Mutating a minibinder against a BON domain protein

The target was a BON domain-containing protein from Micromonosporaceae, or possibly one domain of it. Its site spanned a helix, several strands and their neighboring loops, mixing exposed backbone with hydrophobic and charged side chains.

Target sequence: MAQTPHGTDRNLQAGIADLLKRMAGETAHVGVSVRGGMVTLFGEVGSTTERLRTRQAAIGMHGVRGVADEMVVREPGTPGASDADLTQLANRLLATDAAVPAGAVRADVRGCVLTLSGAVAVTGQREAAARAVRNLPGIVGLRDDIRVARPATDDDRRSG

The starting design was a helical minibinder of 83 residues: PSDREFVRRYLRLFRRAARELGDETMLEKVEEAERRVRRSRRAFRRFRRRVRAAVEHGFVDPDDPEALQRLFWKVYNDIRYLN

Computed backbone of the complex, before any changes:
Amino acid sequence: MAQTPHGTDRNLQAGIADLLKRMAGETAHVGVSVRGGMVTLFGEVGSTTERLRTRQAAIGMHGVRGVADEMVVREPGTPGASDADLTQLANRLLATDAAVPAGAVRADVRGCVLTLSGAVAVTGQREAAARAVRNLPGIVGLRDDIRVARPATDDDRRSG
Amino acid sequence: PSDREFVRRYLRLFRRAARELGDETMLEKVEEAERRVRRSRRAFRRFRRRVRAAVEHGFVDPDDPEALQRLFWKVYNDIRYLN
Repeated sequence: MAQTPHGTDRNLQAGIADLLKRMAGETAHVGVSVRGGMVTLFGEVGSTTERLRTRQAAIGMHGVRGVADEMVVREPGTPGASDADLTQLANRLLATDAAVPAGAVRADVRGCVLTLSGAVAVTGQREAAARAVRNLPGIVGLRDDIRVARPATDDDRRSG
Repeated sequence: PSDREFVRRYLRLFRRAARELGDETMLEKVEEAERRVRRSRRAFRRFRRRVRAAVEHGFVDPDDPEALQRLFWKVYNDIRYLN
């Protein structure tokens, strides 16, 4: 399957990877993928400052059309959290996010997979919940089982 | 299939994905992960647990190099602290 001109994206990916190696420190634990000039950064950095520097370095590369920042901040030497610790943290993140209705969504982490459940009124609230916990360190994936009320609710709001 | 065979299979899949994507940094880290898994029972168990969870829940297609790349970095960053 020939998807994209791999040469251009591959050259950009290699250039960003080399740049991150030369920046030294925790950026060596960041993966890079490029598709159609869109860069995705993933993996771990040691601080919020490092996350910003890494993102800006990628944005500044010639040929980058955009950057999706999926990096996780984890301070060096911090051991991995248990499923119970991650569940607690995820639920705190949900509870403190203003776009997530209080008490509407619950997280459960089991075997390093985070499952969101509950019910919200609009799709934007479901998306906000997923964003609030997407970069939680130590999970390998997110299962979004949140239910959204019927589209008729959206029509009613629009006409009101 | 034994836990050792499962872990070896996914290390090979990660290495193949790194080569197919031309990701030399990933290739270096796969070799490091393999050494850690051989030297540490904690790293072995953590690697196995993370990868098995992703596979069982359908988060990775073993025929998709980009999906393998993303999974690998999550697993690598989780085990690199274990010695």

The structures were computed, not measured, so every effect on binding is a prediction. Each round mutated the working design, the best binder up to that point. All mutations are in the binder, and target residues are labelled as such.

Round 1 tried R8E+L11I in helix 1, where neither residue had a steady contact with the target. Predicted binding was unchanged, and the starting design stayed. The replacements made no steady contacts either, which probably explains the result.

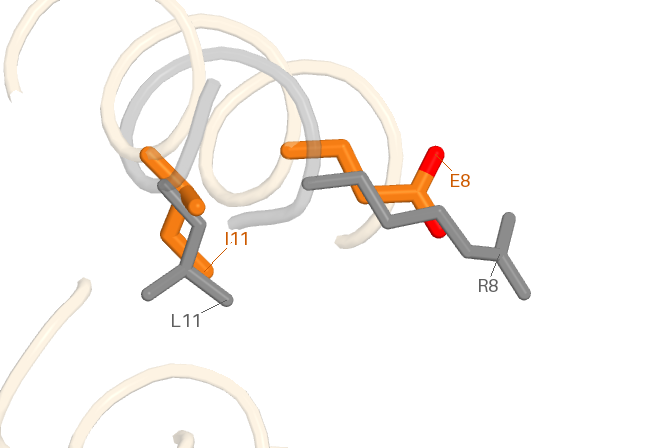
R8E+L11I, with old side chains gray and new ones orange; target residues, blue in other close-ups, are too distant to be drawn. Throughout, dashed lines are the polar contacts of just the one model drawn; only those that persist from model to model count as bonds in the text.

Round 2 made W73N in helix 4, replacing a tryptophan that lay against target H29, V30, G31 and F42. Predicted binding was reduced, and the mutation was dropped. The binder could no longer be placed confidently, plausibly because a small polar amide cannot cover the surface that an indole ring does.

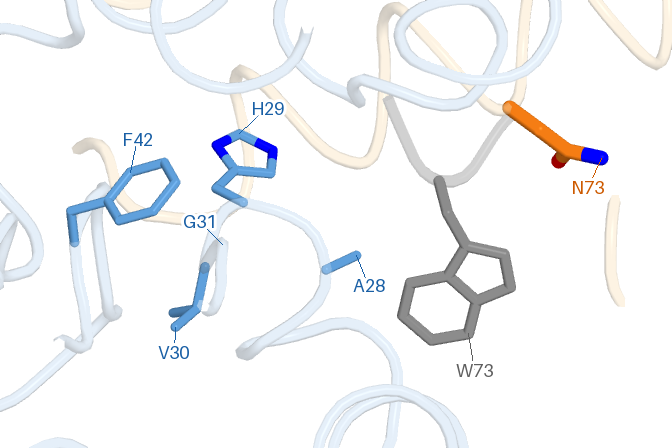
W73N beside target H29, V30, G31 and F42.

Round 3 combined R49Y+D78K+R80L. R49 had a salt bridge to target D83, D78 grazed target R74 and G80, and R80 paired with target E26 and E44 while hydrogen bonding to target H29. The variant ranked worse and was set aside. Its placement was uncertain, and the loss of arginines facing acidic residues is a likely cause.

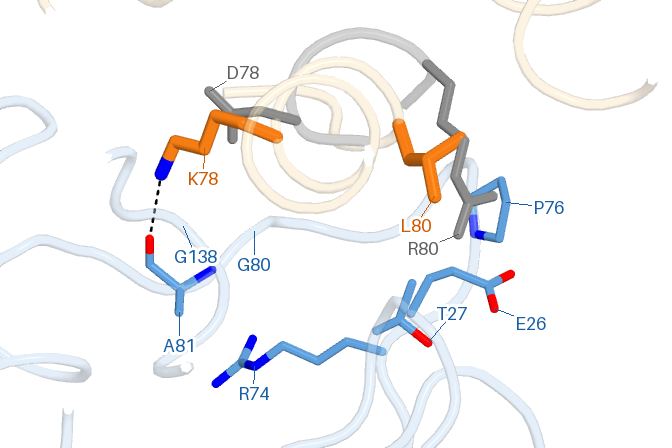
R80L and D78K with target E26, R74 and G80.

Round 4 introduced Q69N+L71M in helix 4. Q69 hydrogen bonded to the backbone of target V32 and touched target F42, while L71 rested on target V140. The modelled interface improved, and this became the working design. Both replacements kept those contacts, and binder L21 gained one with target Q13. A shorter amide and a more flexible hydrophobic chain may have let the binder settle differently.

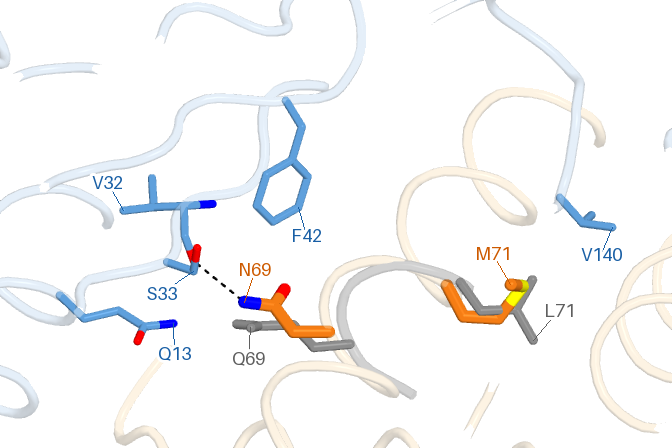
Q69N+L71M with target Q13, V32, F42 and V140.

Round 5 tested K29R+E66M+N77E. K29 only brushed target A28, as E66 did target S33 and V34, whereas N77 hydrogen bonded to the backbone of target H29 and lay against target E44. Predicted binding was greatly reduced, and the set was discarded. No reliable pose emerged. N77E is a natural suspect, since it put a negative charge beside a target glutamate.

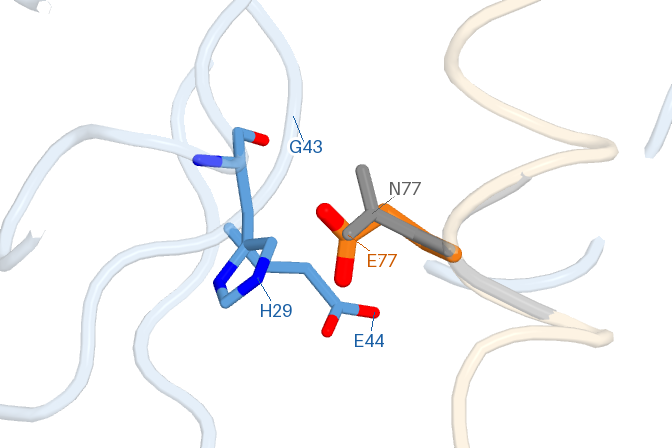
N77E, laid onto the earlier design's pose, near target H29, G43 and E44.

Round 6 placed aspartates at two of those lightly touching positions, with K29D+E66D. The variant ranked far worse and was not kept. It had no dependable placement, and the faint original contacts do not explain so large an effect.

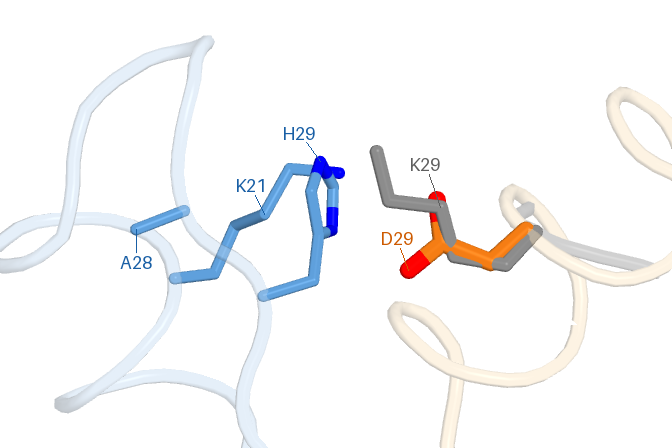
K29D near target K21, A28 and H29.

Round 7 changed helix 4 with R70Y+K74L+N77H. R70 lay against target F42 and formed a salt bridge with target E70, K74 touched target V140, and N77 held the backbone of target H29. This variant was predicted to bind much more weakly and was dropped. Its pose was unresolved, though losing the salt bridge or the backbone hydrogen bond could have contributed.

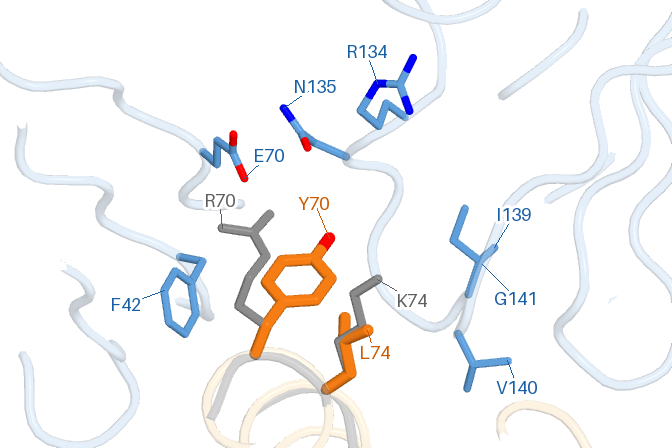
R70Y and K74L, laid onto the earlier design's pose, with target F42, E70 and V140.

Round 8 tried R41E+M71L, changing a helix 3 residue with no steady contact and restoring leucine against target V140. Predicted binding was essentially unchanged, so the working design kept R41 and M71. Leucine made the same contact as methionine, suggesting that either suits this spot and that the gain in round 4 owed more to Q69N.

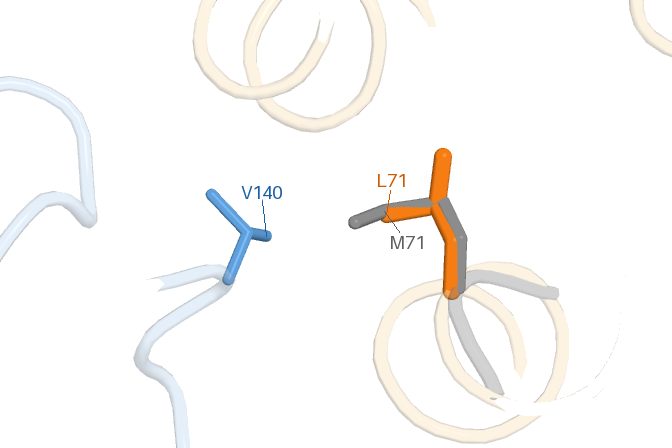
M71L against target V140.

Round 9 made L21A+E66Q+R70L. L21 touched target Q13, E66 skimmed target S33 and V34, and R70 engaged target F42 and E70. Predicted binding fell steeply, and the working design stood. The complex could not be modelled with confidence. Alanine offers less packing surface and leucine cannot form a salt bridge, so either change might have mattered.

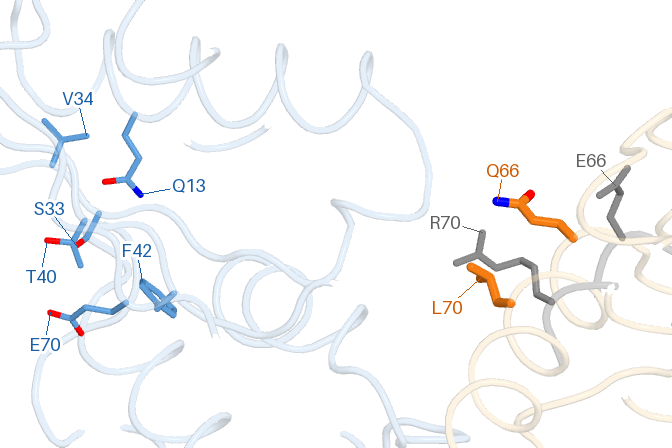
R70L and E66Q with target S33, V34, F42 and E70.

Round 10 paired T25F+K74I. T25, in helix 2, hydrogen bonded to the backbone of target A17, and K74 lay on target V140. The pair ranked far worse and was rejected. There was no trustworthy pose to inspect, but phenylalanine adds bulk while removing a hydroxyl, and branched isoleucine lacks lysine's reach. Either could have spoiled the fit.

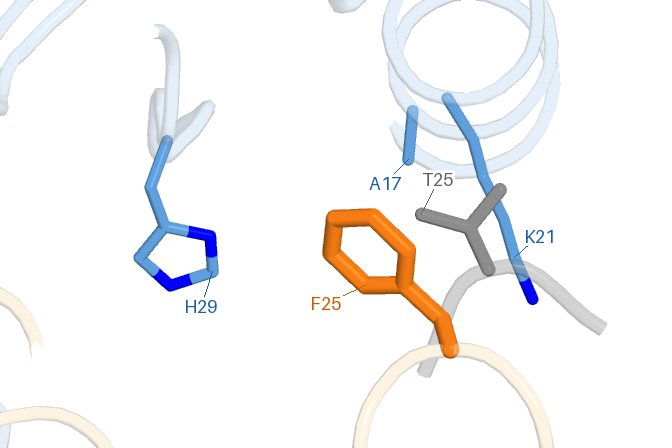
T25F near target A17, K21 and H29.

Round 11 tested E66H alone, at the helix 4 position that grazed target S33 and V34. The binder was predicted to bind more tightly, and the mutation was carried forward. H66 hydrogen bonded to target S33 and leaned on target R35, while binder R19 gained a backbone hydrogen bond to target R10. A ring that can both pack and hydrogen bond seems to suit this strand.

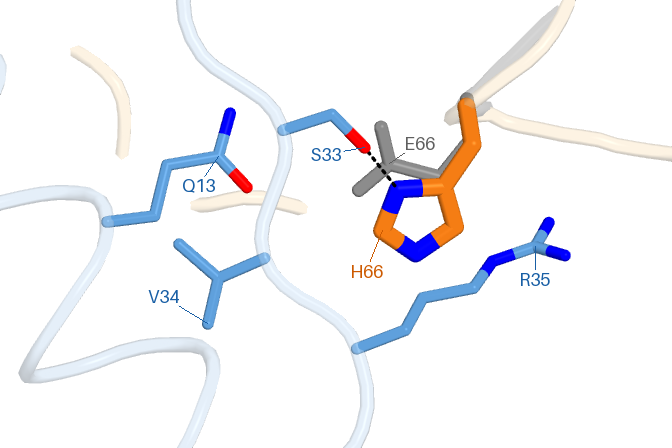
E66H with target S33, V34 and R35.

Round 12 made K74R, exchanging the lysine on target V140 for another long, positive residue. It ranked about the same and was not adopted. The arginine hydrogen bonded to the backbone of target I139 but gave up the packing, apparently an even trade.

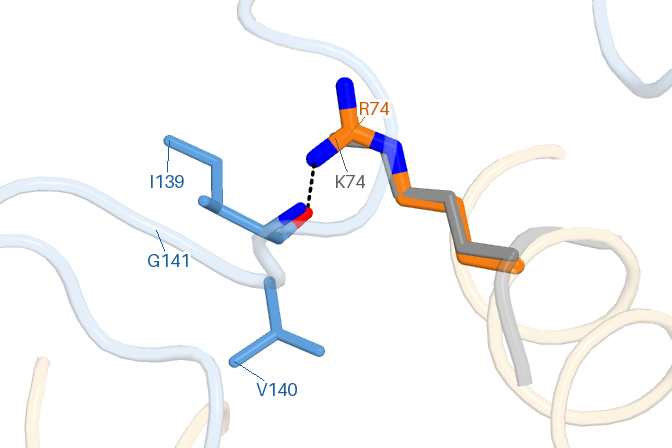
K74R beside target I139, V140 and G141.

Round 13 tried L21K+D64E. L21 sat against target Q13, and the loop residue D64 formed a salt bridge with target R35. Predicted binding was sharply reduced, and neither mutation was kept. The binder's position became uncertain. Lysine may have been repelled by nearby target R10, or the longer acid may have misaligned the salt bridge.

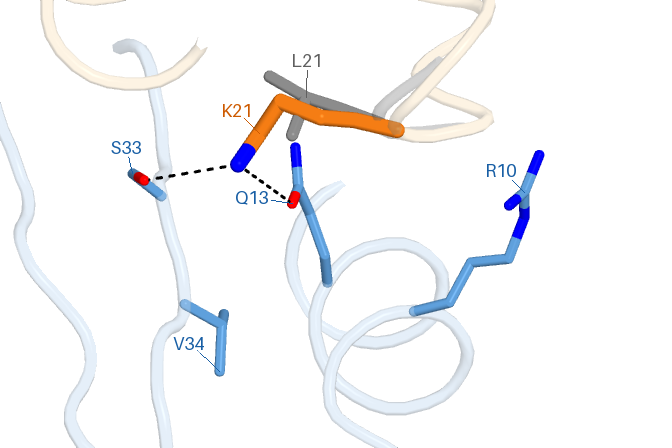
L21K near target R10, Q13, S33 and V34.

Round 14 combined T25N+R50M+K74R. By now T25 only brushed target A17 and K21, while R50 lay on target C112 and V140, and K74 also touched that valine. Predicted binding improved, giving a new working design.

N25 packed against target A17 and K21, and M50 against target G138 and V140. Binder R74 hydrogen bonded to the backbones of target R134 and I139, this time keeping the valine contact. Elsewhere, binder D23 reached target A17, and binder R46 and R70 hydrogen bonded to target G138 and N135 respectively, although binder N69 left target F42. Since K74R alone was neutral, its companions probably mattered, perhaps because an uncharged M50 made the hydrophobic patch easier to share.

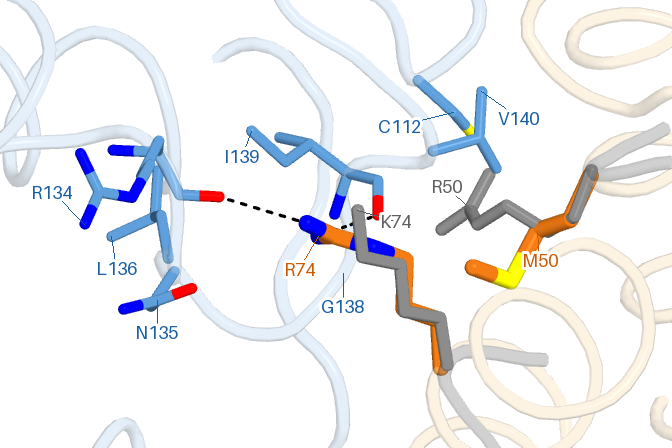
R50M and K74R with target R134, G138, I139 and V140.

Round 15 tested E20A+R46L. E20 used its backbone to hydrogen bond to target R10, and R46 bonded to the backbone of target G138. The modelled interface deteriorated greatly, and the pair was dropped. A20 retained the backbone bond, L46 touched target G80 instead, and binder D78 gained a salt bridge to target R74. Losing the R46 hydrogen bond is a plausible cause, though E20A was not tested separately.

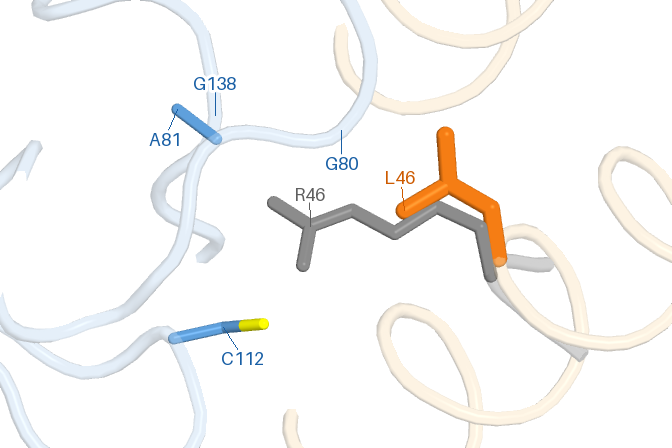
R46L with target G80, A81, C112 and G138.

Round 16 made A53E+A54R+R70Y. In helix 3, A53 skimmed target G111, V113 and V140, and A54 sat on target V140. R70 contacted target F42, E70 and N135. The variant ranked far worse and was discarded. E53 and R54 made only glancing contacts, Y70 kept just target F42, and binder N69 regained that ring. Binder H57 and F59 lost target V113, and M50 lost target G138. Larger, charged residues may have pried helix 3 away, compounding the missing salt bridge.

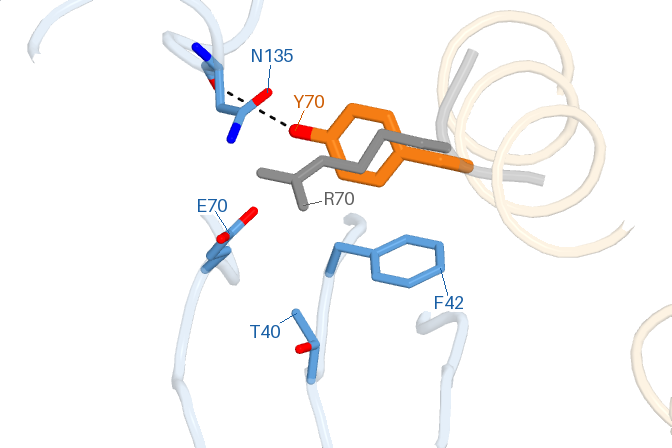
R70Y with target T40, F42, E70 and N135.

Round 17 tried G22W+R80Q. The loop residue G22 lightly touched target R10 and A14, while R80 hydrogen bonded to target H29 and paired with target E44. Predicted binding improved, and both mutations were kept. W22 lay against target R10 and N11. Q80 retained only packing with target H29, but binder N77 added a hydrogen bond and packing there, and binder R19 lost its bond to target R10. The tryptophan's added surface may have outweighed the lost polar contacts.

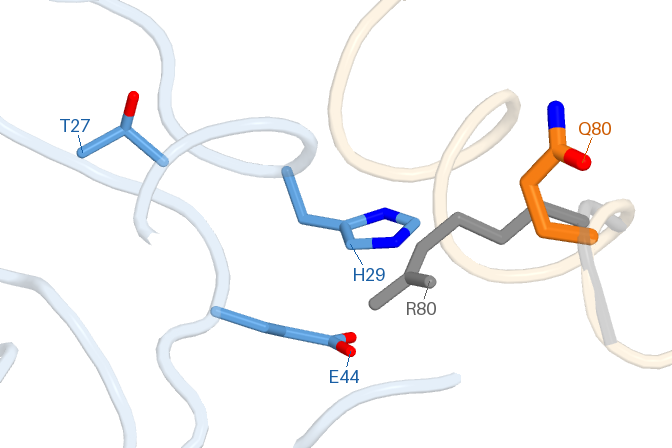
R80Q beside target T27, H29 and E44.

That variant was the best overall, carrying G22W+T25N+R50M+E66H+Q69N+L71M+K74R+R80Q. It ranked far better than the starting design and had a confidently predicted interface.

Final sequence: PSDREFVRRYLRLFRRAARELWDENMLEKVEEAERRVRRSRRAFRRFRRMVRAAVEHGFVDPDDPHALNRMFWRVYNDIQYLN

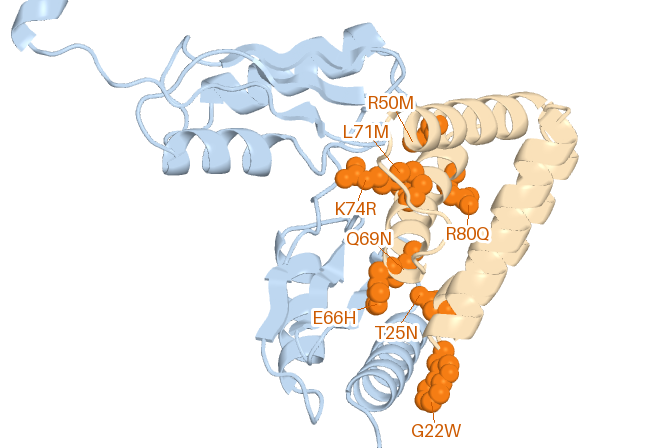
The final complex, with the target pale blue, the binder pale orange and side chains that differ from the start as orange spheres.

The predictions favor a binder whose helix 4 combines packing with polar contacts: a large aromatic at 73 over target H29 to G31 and F42, histidine at 66 by target S33 and R35, and short amides at 69 and 77 for the target backbone. They also favor arginine at 70 facing target E70, and a long positive residue at 74. Around target V113 and V140, the preferred surface is largely nonpolar, with binder M50, a small A54, F59 and either methionine or leucine at 71, flanked by binder R46 and R49. Binder L21, W22 and N25 cover the target helix.

The clearest thing to avoid is replacing binder W73 with a small polar residue. More tentatively, because those mutations came in groups, the predictions argue against removing the arginines at 46 and 70, putting aliphatic residues at 74, or placing an acid at 77 next to target E44. The same caution applies to shrinking or charging position 21, adding an aromatic at 25, and crowding 53 and 54 with large charged side chains.